Researcher: The target is a DUF2283 domain-containing protein from Gammaproteobacteria, and the binder is a 92-residue minibinder built from helices.
Target sequence: MAYFPDSDTVHLTIAGGPESQSVEISPDITAELDENGDLIGVEILNASSYLRDTVLETVQARLLSLGKRSA
Starting binder: SAEQEAQLKGLPPAEREFIRKRFAREERNAEHPQHISKAARLAIISRMIKVLEKAEAEELRKASGSDRAFVIEFFSNALEELRRAYRRVANQ

Modelled complex:
């Protein structure tokens, strides 16, 4: 799980390889597909809006912490 | 493009890669709009739901204290949006 604060976007990586297609499932959520139509990633825009409307800086800090956790 | 690359200036390498991918997607979609069948959309949404459920379980396993509530809230709302999208497509 990765969080990109400049775009307020969470990305979930499923598999490697280049994105060939995308499918917008909802305004905020897009499926990333390879050339075979297999799901390789999930992109969630406006990620902070999926949380209680508190201090935005705190929400972004928590998302960044989750994205950076390796152990 | 040079304008797109200027927007990336000063960003971490991983964020630059992510944004370049978004630019490529926008150009591709503008040139070749994709038509995805109802059945394919339902299959994709079902797969995405499973992916998010697995990601939530993994993040909960790693989380402690207040981070657990944050993980639950984020994924609960994202999963609800996916389930709503599934129902919308299924009813078309």
């Amino acid at each position: 799980m990765a969080y990109f604060p400049d775009s307020d976007t969470v990305h979930l990586t499923i598999a490697g390889g280049p994105e060939s297609q995308s499918v917008e499932i909802s305004p905020d959520i897009t499926a990333e597909l390879d050339e075979n139509g297999d799901l390789i990633g999930v992109e969630i825009l406006n990620a902070s809006s999926y949380l209680r409307d508190t201090v935005l800086e705190t929400v972004q800090a928590r998302l960044l912490s989750l994205g950076k956790r390796s152990a | 493009s040079a304008e797109q690359e200027a927007q990336l200036k000063g960003l971490p390498p991983a964020e630059r890669e992510f944004i370049r991918k978004r630019f490529a997607r926008e150009e591709r979609n503008a040139e070749h709009p994709q038509h995805i069948s109802k059945a394919a959309r339902l299959a994709i949404i079902s797969r995405m739901i499973k992916v998010l459920e697995k990601a939530e379980a993994e993040e909960l396993r790693k989380a402690s204290g207040s981070d657990r509530a944050f993980v639950i809230e984020f994924f609960s709302n994202a999963l609800e949006e996916l389930r709503r999208a599934y129902r919308r497509v299924a009813n078309q």
How does this design sit before any edit?

Modeller: Three binder helices do most of the work. Helix 2 is largely polar: Lys21, Arg25 and Arg28 reach acidic target residues such as Glu19, Glu32 and Glu43. Helix 3 lays Ile45, Met48 and Leu52 over the target's greasy strands. Helix 4 brings Phe74 against the target's Val10, Ile44, Ala47, Tyr50 and Leu63. Every structure and every verdict on binding here is inferred by computation; nothing has been measured.

Researcher: Trial 1 edits that starting design: glutamate 15 to asparagine, methionine 48 to phenylalanine and asparagine 77 to isoleucine. Glu15 touches the target's Phe4 and hydrogen-bonds to the backbone of its Asp6, Met48 covers the target's Ile25, Ala31, Leu39 and Val42, and Asn77 hydrogen-bonds to the backbone of its Tyr50. How would predicted binding shift if the binder took on all three?

Modeller: It would probably weaken, and by a large margin, so the starting design remains the incumbent. Phe48 keeps Met48's contacts and adds the target's Ile29, but Asn15 is left with only a faint touch on Asp6, and Ile77 rests on Tyr50 without the hydrogen bond. A likely factor is the loss of polar bonds at 15 and 77, though the edits can't be separated.

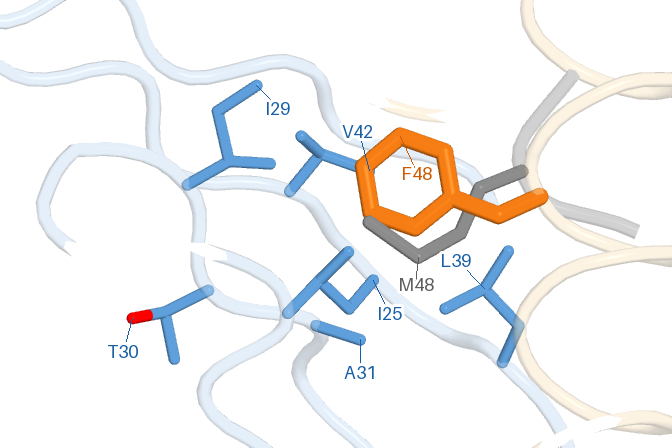
Binder methionine 48 (gray) to phenylalanine (orange), with the target's Ile25, Ile29, Ala31, Leu39 and Val42 among the residues in blue. Dashes in these pictures mark polar contacts in a single prediction; a bond that most other predictions lack is treated as absent in the text.

Researcher: Trial 2 goes back to the starting design with glutamate 15 to tryptophan, phenylalanine 75 to tryptophan and glutamate 81 to isoleucine. Phe75 lies against the target's Met1, and Glu81 hydrogen-bonds to its Ser26. Is predicted binding lost with this set?

Modeller: Yes, it is expected to decline, and the incumbent stays. Trp15 meets the target's Phe4 and Pro5, Trp75 adds Leu12 to Met1, and Ile81 touches Ile29, Ile44 and Tyr50. The larger nonpolar surface probably doesn't repay the hydrogen bonds given up at Asp6 and Ser26.

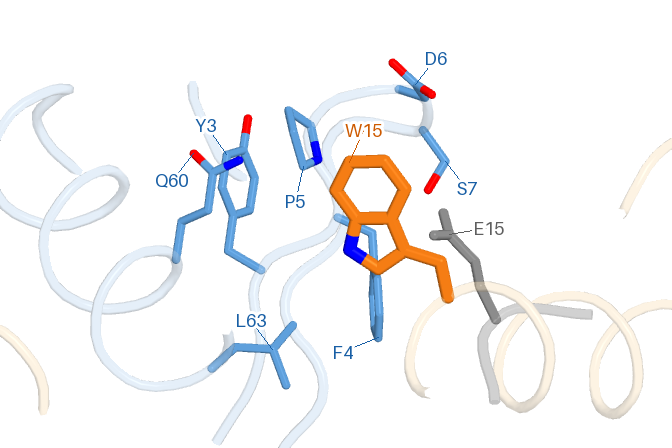
Binder glutamate 15 to tryptophan, near the target's Phe4, Pro5 and Asp6.

Researcher: Trial 3, still on the starting design: phenylalanine 18 to leucine, isoleucine 36 to valine and phenylalanine 70 to methionine. Phe18 touches the target's Phe4, Thr9, His11 and Glu43, Ile36 meets its Val23, and Phe70 spreads over Leu51, Arg62, Leu63 and Leu66. Would this variant hurt the binder's predicted grip?

Modeller: No, it should improve it, so all three edits carry forward into a new incumbent. The direct contacts actually shrink: Leu18 keeps the target's Phe4 and Thr9, Val36 only grazes Val23, and Met70 keeps Leu51. Nearby, though, the binder's Glu15 gains a hydrogen bond to the target's Ser7, and Arg22 gains one to Thr9. Perhaps the smaller residue at 18 leaves room for them, but the contacts don't fully explain the gain.

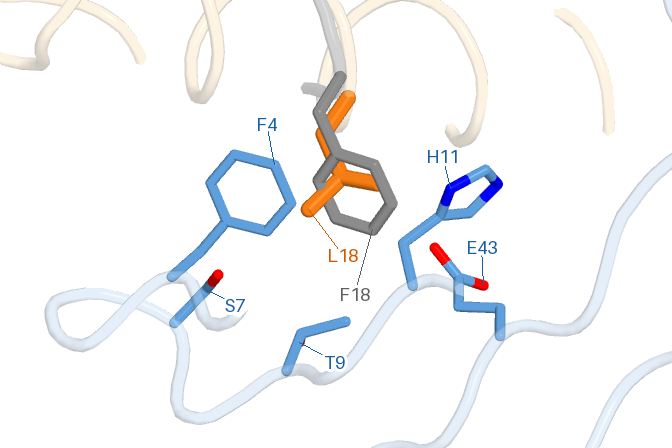
Binder phenylalanine 18 to leucine, with the target's Phe4, Ser7, Thr9, His11 and Glu43.

Researcher: Trial 4 edits the new incumbent: lysine 21 to glutamine, arginine 25 to glutamine and glutamate 73 to asparagine. Lys21 hydrogen-bonds to the target's His11 and pairs with Glu32, Arg25 pairs with Glu19, Glu32 and Glu43, and Glu73 hydrogen-bonds to Thr54. If it were made, would it lose predicted grip?

Modeller: Yes, its grip would likely loosen, and the incumbent is unchanged. Gln21 makes no lasting contact, Gln25 hydrogen-bonds to the backbone of the target's Ser20 and Gln21, and Asn73 comes only lightly near Tyr50 and Leu51. Neutral glutamine cannot form the salt bridges that lysine and arginine make with those glutamates, which probably matters here.

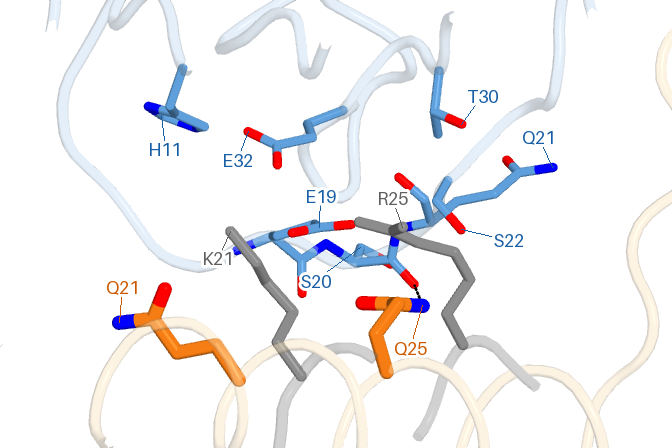
Binder arginine 25 and lysine 21, both to glutamine, near the target's His11, Glu19, Ser22 and Glu32.

Researcher: Trial 5 changes arginine 22 to tyrosine, arginine 47 to glycine and phenylalanine 74 to leucine. Arg22 hydrogen-bonds to the target's Thr9 and pairs with Glu43, Arg47 lies on Leu39, and Phe74 touches Met1, Val10, Ile44, Ala47 and Tyr50. How would predicted binding shift?

Modeller: It would probably weaken, again by a large margin, so the edits are dropped. Tyr22 keeps a hydrogen bond to the target's Glu43 but loses the charge pairing, Gly47 has little hold on Leu39, and Leu74 keeps only Tyr50. Leucine is smaller than phenylalanine and not aromatic, so it may fill the site at 74 poorly.

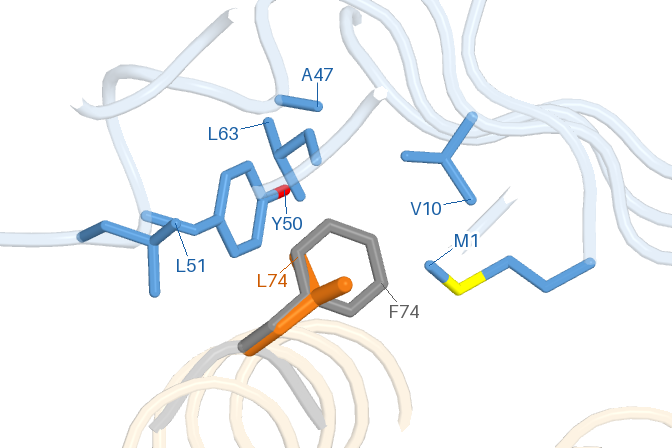
Binder phenylalanine 74 to leucine, the old binder laid onto the new pose, with the target's Met1, Val10, Ala47 and Tyr50.

Researcher: Trial 6 changes arginine 22 to glutamate, isoleucine 44 to leucine and phenylalanine 74 to alanine. Ile44 has only light contacts with the target's Val23, Ile25, Ala31 and Leu33; Arg22 and Phe74 sit as before. Is predicted binding lost?

Modeller: Yes, a large decline is expected, and the incumbent stands. Leu44 settles better, on the target's Val23, Leu33 and Leu39. But Glu22 now faces Glu43, and Ala74 has only a slight touch on Leu51. Two like charges at 22 and a much smaller side chain at 74 both plausibly hurt; their shares can't be told apart.

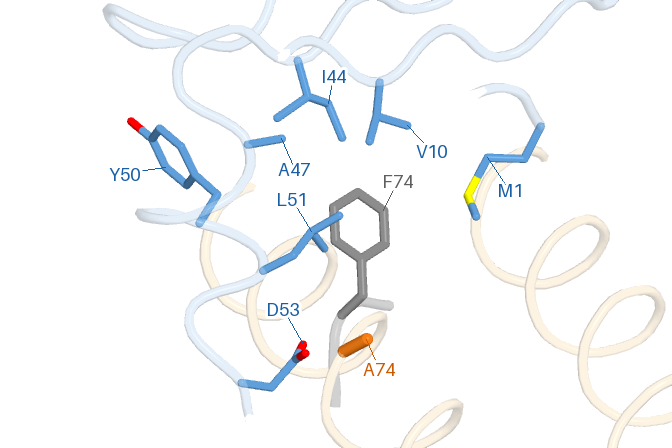
Binder phenylalanine 74 to alanine, with the target's Met1, Val10, Ile44, Ala47 and Tyr50.

Researcher: Trial 7 takes leucine 18 to threonine, lysine 21 to arginine and glutamate 73 to alanine. Leu18 rests on the target's Phe4 and Thr9, Lys21 serves His11 and Glu32, and Glu73 bonds to Thr54. Would this variant hurt the predicted grip?

Modeller: Yes, it would likely weaken binding, so nothing carries forward. Arg21 keeps the salt bridge with the target's Glu32 but not the bond to His11. Thr18 and Ala73 have only marginal contacts. Alanine cannot replace glutamate's side-chain hydrogen bonds, which may be part of the cost.

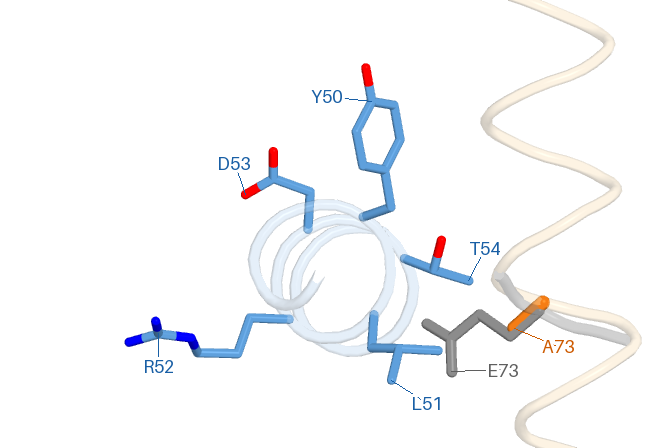
Binder glutamate 73 to alanine, with the target's Tyr50, Leu51, Arg52, Asp53 and Thr54.

Researcher: Trial 8 changes glutamine 4 to arginine, alanine 40 to arginine and serine 66 to alanine. None of the three old residues has a lasting contact with the target. If this variant were made, would it lose predicted grip?

Modeller: No, its grip should tighten, and all three edits join the incumbent. Arg40, in helix 3, now hydrogen-bonds to the backbone of the target's Gly37, while Arg4 and Ala66 still touch nothing. The new bond at 40 is the likeliest visible reason, but no variant isolates it.

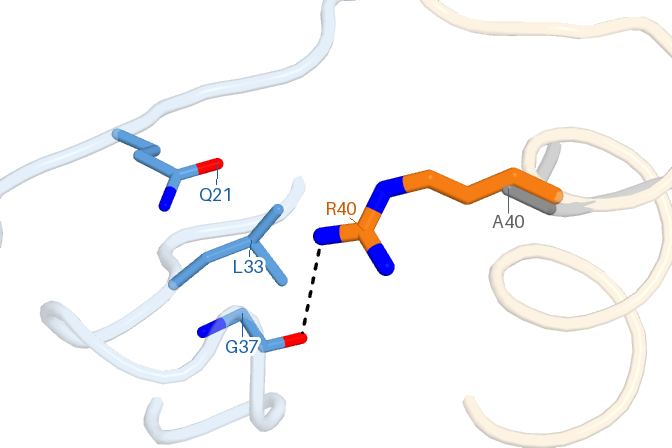
Binder alanine 40 to arginine, with the target's Gln21, Leu33 and Gly37.

Researcher: Trial 9 edits this newer incumbent: phenylalanine 74 to isoleucine, alanine 78 to valine and leucine 82 to tryptophan. Phe74 has its usual cluster, Ala78 sits on the target's Tyr50, and Leu82 on its Ile29. How would predicted binding shift?

Modeller: It would probably weaken by a large margin, and the incumbent stays. The model doesn't settle on a trustworthy placement for this variant, so the new contacts can't be read and don't explain the result.

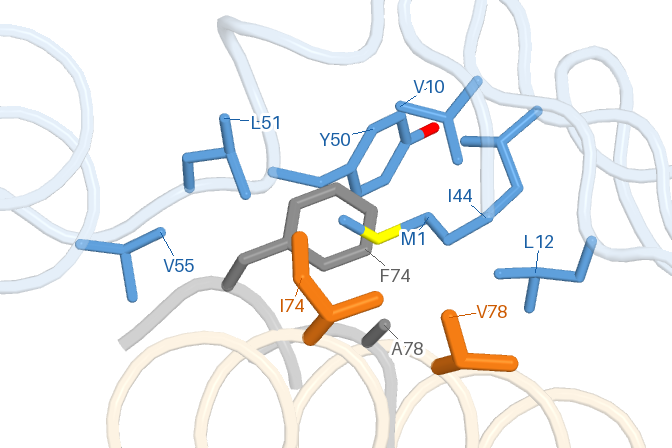
Binder phenylalanine 74 to isoleucine and alanine 78 to valine, near the target's Met1, Val10, Ile44 and Tyr50.

Researcher: Trial 10 takes glutamate 15 to aspartate, arginine 22 to tyrosine and phenylalanine 74 to proline. Glu15 now hydrogen-bonds to the target's Ser7 and touches Phe4, and Arg22 still pairs with Glu43. Is predicted binding lost?

Modeller: Yes, a large decline is expected, so the incumbent holds. Asp15 keeps the bonds to the target's Ser7 but not the contact with Phe4. Tyr22 only leans on Glu43, and Pro74 lands by Arg52 and Val55, away from the old cluster. Proline fits poorly within a helix, which may disturb helix 4.

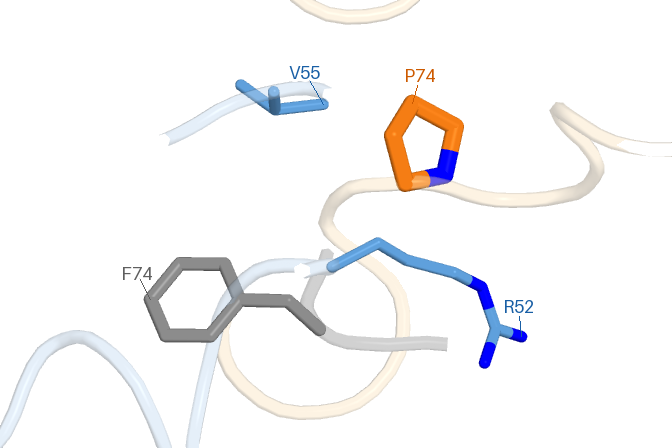
Binder phenylalanine 74 to proline, the old binder laid onto the new pose, with the target's Arg52 and Val55.

Researcher: Trial 11 changes glutamate 15 to glycine, phenylalanine 74 to tyrosine and glutamate 81 to leucine. Glu81 still hydrogen-bonds to the target's Ser26. Would this variant hurt the predicted grip?

Modeller: Yes, it would likely weaken binding badly, and the edits are left behind. The whole pose shifts. Tyr74 keeps the target's Met1 but otherwise moves to Val59, Gly15 hardly meets Phe4, and Leu81 touches Ile44, Tyr50 and Leu51. Tyrosine is aromatic too, so its added polar hydroxyl may be what suits this greasy site poorly.

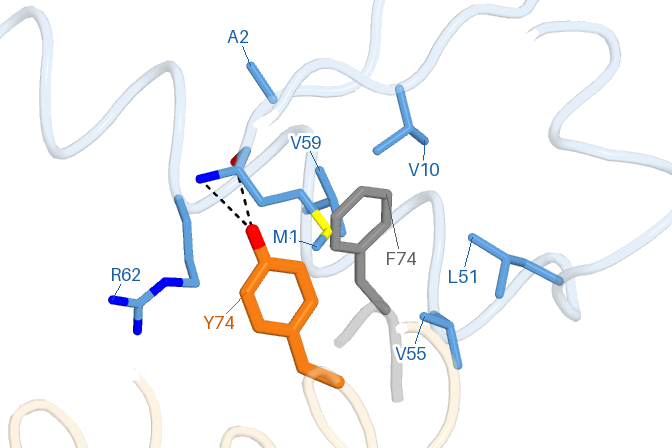
Binder phenylalanine 74 to tyrosine, with the target's Met1, Val10, Leu51 and Val59.

Researcher: Trial 12 takes leucine 18 to histidine, arginine 40 back to alanine and methionine 70 back to phenylalanine. Arg40 holds the backbone of the target's Gly37, and Met70 rests on Leu51. If it were made, would it lose predicted grip?

Modeller: Yes, its grip would likely loosen, and the incumbent is unchanged. His18 touches the target's Phe4 and Glu43, Ala40 reaches nothing, and Phe70 regains Arg62 beside Leu51. The binder's Glu15 and Arg22 lose their hydrogen bonds to Ser7 and Thr9. Losing polar bonds, including Arg40's, is a plausible cause.

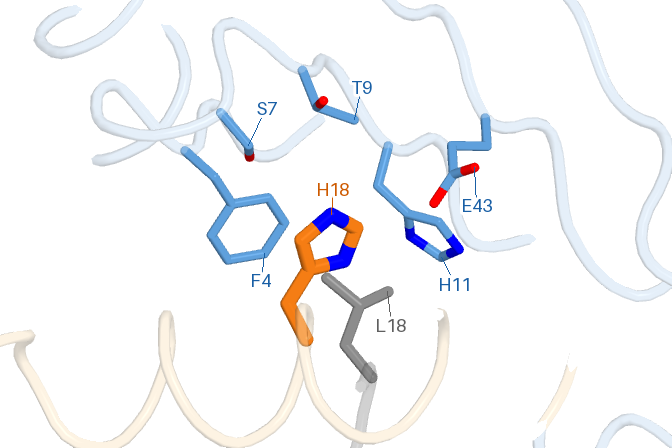
Binder leucine 18 to histidine, with the target's Phe4, Ser7, Thr9, His11 and Glu43.

Researcher: Trial 13 changes glutamate 15 to leucine, arginine 40 to lysine and phenylalanine 74 to asparagine. All three old residues sit as already described. How would predicted binding shift?

Modeller: It would probably weaken by a large margin, so the incumbent remains. The pose shifts again. Leu15 keeps only the target's Phe4, Lys40 loses the bond to Gly37, and Asn74 ends up by Arg52 and Val55. A polar asparagine is a poor match for the nonpolar cluster that Phe74 occupies, which may contribute.

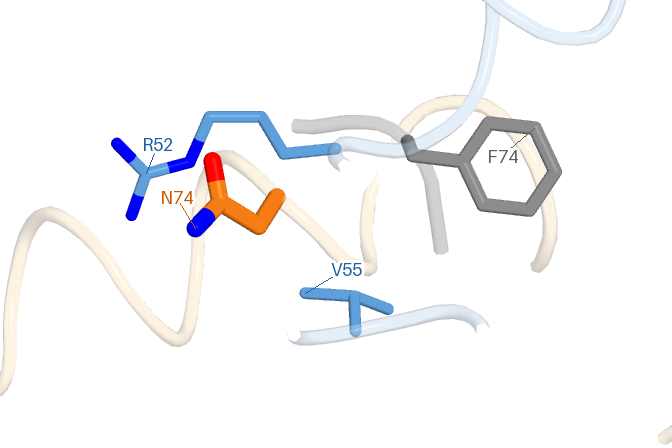
Binder phenylalanine 74 to asparagine, the old binder laid onto the new pose, with the target's Arg52 and Val55.

Researcher: Trial 14 takes valine 36 to aspartate, leucine 52 to glutamate and arginine 88 to asparagine. Val36 and Arg88 have only slight contacts, with the target's Val23 and with Ile25 and Ser26. Leu52 sits firmly on Leu12 and Val42. Is predicted binding lost?

Modeller: Yes, binding is expected to decline, and the edits are dropped. Glu52 has only loose contacts with the target's Leu12, Ile29, Val42 and Ile44, Asp36 still just grazes Val23, and Asn88 touches nothing. A charged side chain among those nonpolar residues is the likeliest problem.

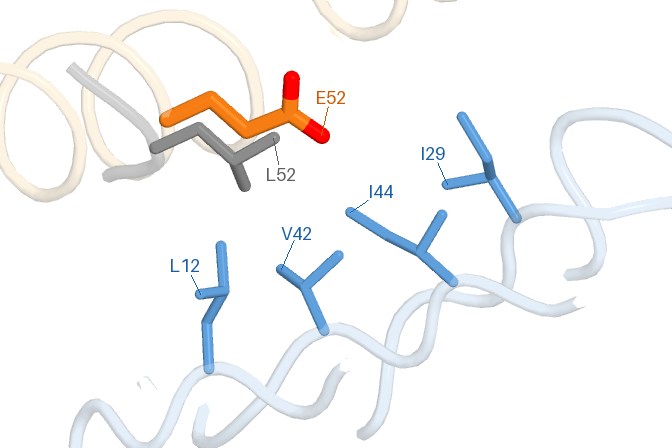
Binder leucine 52 to glutamate, with the target's Leu12, Ile29, Val42 and Ile44.

Researcher: Trial 15 changes glutamate 15 to methionine, leucine 18 to valine and leucine 52 to phenylalanine. Would it hurt the predicted grip?

Modeller: Yes, it would likely weaken binding, so the incumbent stays. Met15 touches the target's Asp6 and Ser7 without hydrogen bonds, Val18 keeps Phe4 but not Thr9, and Phe52 holds Leu12 and Val42 and adds Ile44. Position 52 looks well filled, so the loss more likely comes from the other two, perhaps from Glu15's missing bonds.

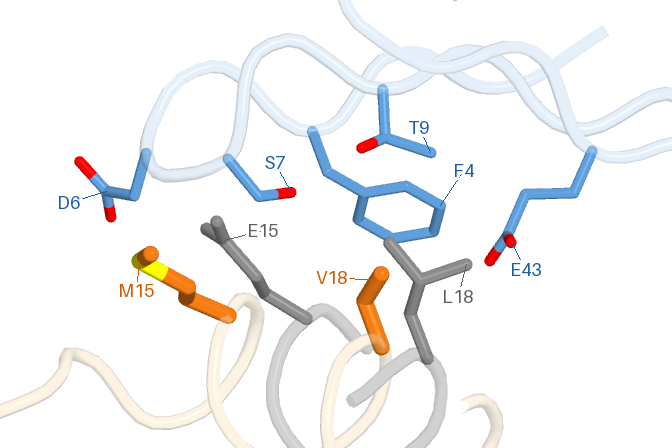
Binder glutamate 15 to methionine and leucine 18 to valine, the old binder laid onto the new pose, with the target's Phe4, Asp6, Ser7 and Thr9.

Researcher: Trial 16 takes leucine 11 to aspartate, lysine 21 to histidine and arginine 25 to phenylalanine. Leu11, in a loop, touches the target's Asp6; Lys21 and Arg25 hold their glutamates. If it were made, would it lose predicted grip?

Modeller: Yes, its grip would likely loosen, and nothing carries forward. None of the three new residues keeps a lasting contact with the target. Phenylalanine has no charge to offer the glutamates, which probably accounts for part of the loss.

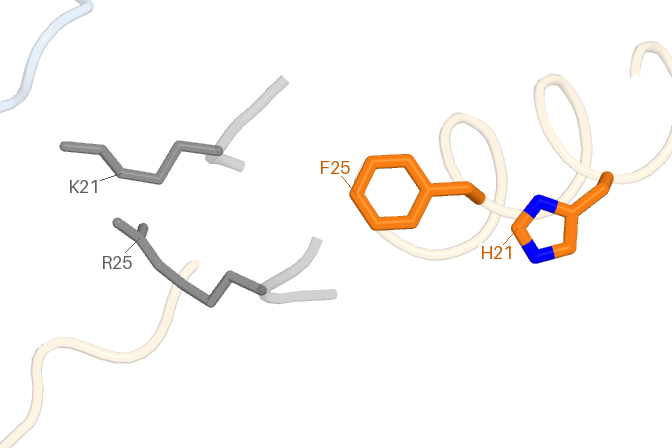
Binder arginine 25 to phenylalanine and lysine 21 to histidine, the old binder laid onto the new pose, with no target residue close enough to be drawn.

Researcher: Trial 17 changes arginine 28 to leucine, arginine 41 to phenylalanine and isoleucine 45 to valine. Arg28 pairs with the target's Glu19 and hydrogen-bonds to the backbone of Ser20, Arg41 bonds to the backbone of Glu24, and Ile45 sits on Ile25. How would predicted binding shift?

Modeller: It would probably weaken, leaving the incumbent in place. Val45 still covers the target's Ile25 and Phe41 gains Val23 and Ile25, but Leu28 merely brushes Ser20. Nonpolar residues cannot replace the two arginines' polar bonds, a likely reason for the drop.

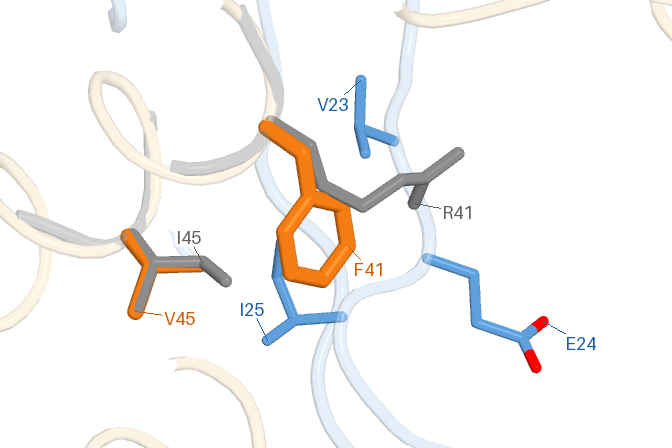
Binder arginine 41 to phenylalanine and isoleucine 45 to valine, with the target's Val23, Glu24 and Ile25.

Researcher: Trial 18 takes leucine 18 back to phenylalanine, lysine 21 to arginine and arginine 41 to glutamate. Is predicted binding lost?

Modeller: Yes, binding is expected to decline, and the incumbent stands. Phe18 recovers the target's His11 and Glu43 as well as Phe4 and Thr9, yet the binder's Glu15 loses its bonds to Ser7. Arg21 makes no lasting contact, and Glu41 sits loosely by Glu24 and Ile25. Placing a negative charge near Glu24 probably doesn't help.

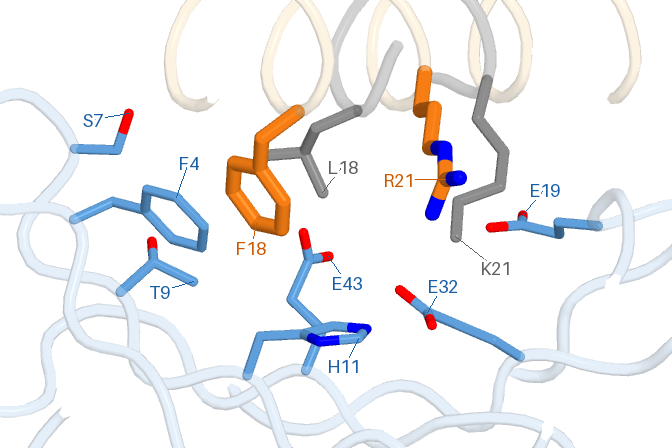
Binder leucine 18 to phenylalanine and lysine 21 to arginine, with the target's Phe4, Thr9, His11, Glu32 and Glu43.

Researcher: Trial 19 changes arginine 41 to lysine, isoleucine 45 to threonine and phenylalanine 74 to alanine. Would it hurt the predicted grip?

Modeller: Yes, it would likely weaken binding by a large margin, so the edits are rejected. Thr45 stays on the target's Ile25, but Lys41 loses the bond to Glu24's backbone, and Ala74 only skims Tyr50 and Leu51. The small alanine probably leaves much of the site at 74 empty.

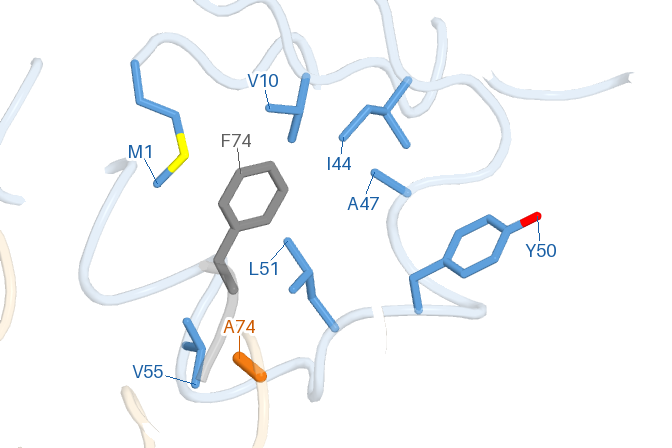
Binder phenylalanine 74 to alanine, with the target's Met1, Val10, Ile44, Ala47 and Tyr50.

Researcher: Which design is best overall, then?

Modeller: The incumbent from trial 8, predicted to bind far better than the start. It carries leucine 18, valine 36, methionine 70, arginine 4, arginine 40 and alanine 66.
Final binder: SAEREAQLKGLPPAERELIRKRFAREERNAEHPQHVSKARRLAIISRMIKVLEKAEAEELRKASGADRAMVIEFFSNALEELRRAYRRVANQ

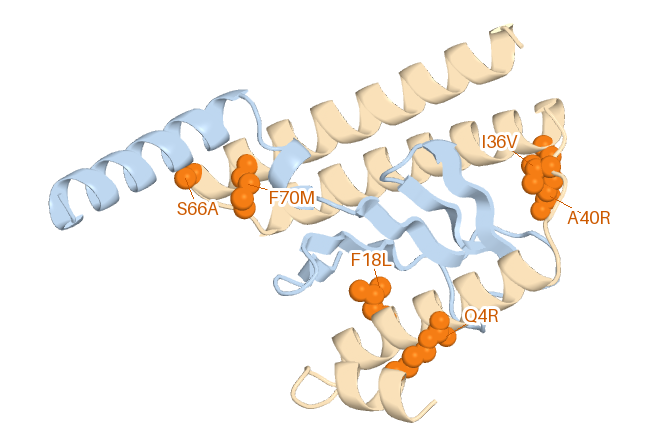
The whole final complex, target in pale blue and binder in pale orange, with the side chains that differ from the start as orange spheres.

Researcher: What does this target want from a binder?

Modeller: The predictions most consistently favor phenylalanine at binder position 74, set among the target's Met1, Val10, Ile44, Ala47 and Tyr50. Leucine, isoleucine, alanine, tyrosine, asparagine and proline all appear there in variants that fall far behind, though always alongside other edits.

On helix 2, they favor positive charge facing the target's glutamates: lysine at 21 and arginine at 22, 25 and 28. Glutamate at 15 also looks worth keeping for its bonds near the target's Ser7, despite sitting close to Asp6; no replacement tried there comes out ahead. Leucine at 18 is in the best design, while threonine, histidine, valine and a return to phenylalanine all appear in weaker variants.

On helix 3, nonpolar residues suit 45, 48 and 52 over the target's strands, and arginine suits 40 and 41, where it reaches backbone. On helix 4, the polar side chains of Glu73, Asn77 and Glu81 seem worth preserving.

What to avoid is negative charge near the target's glutamates, charge among its nonpolar strand residues, and trading hydrogen bonds for extra greasy surface. Since every trial combines three edits, these are leanings for single positions, not proofs.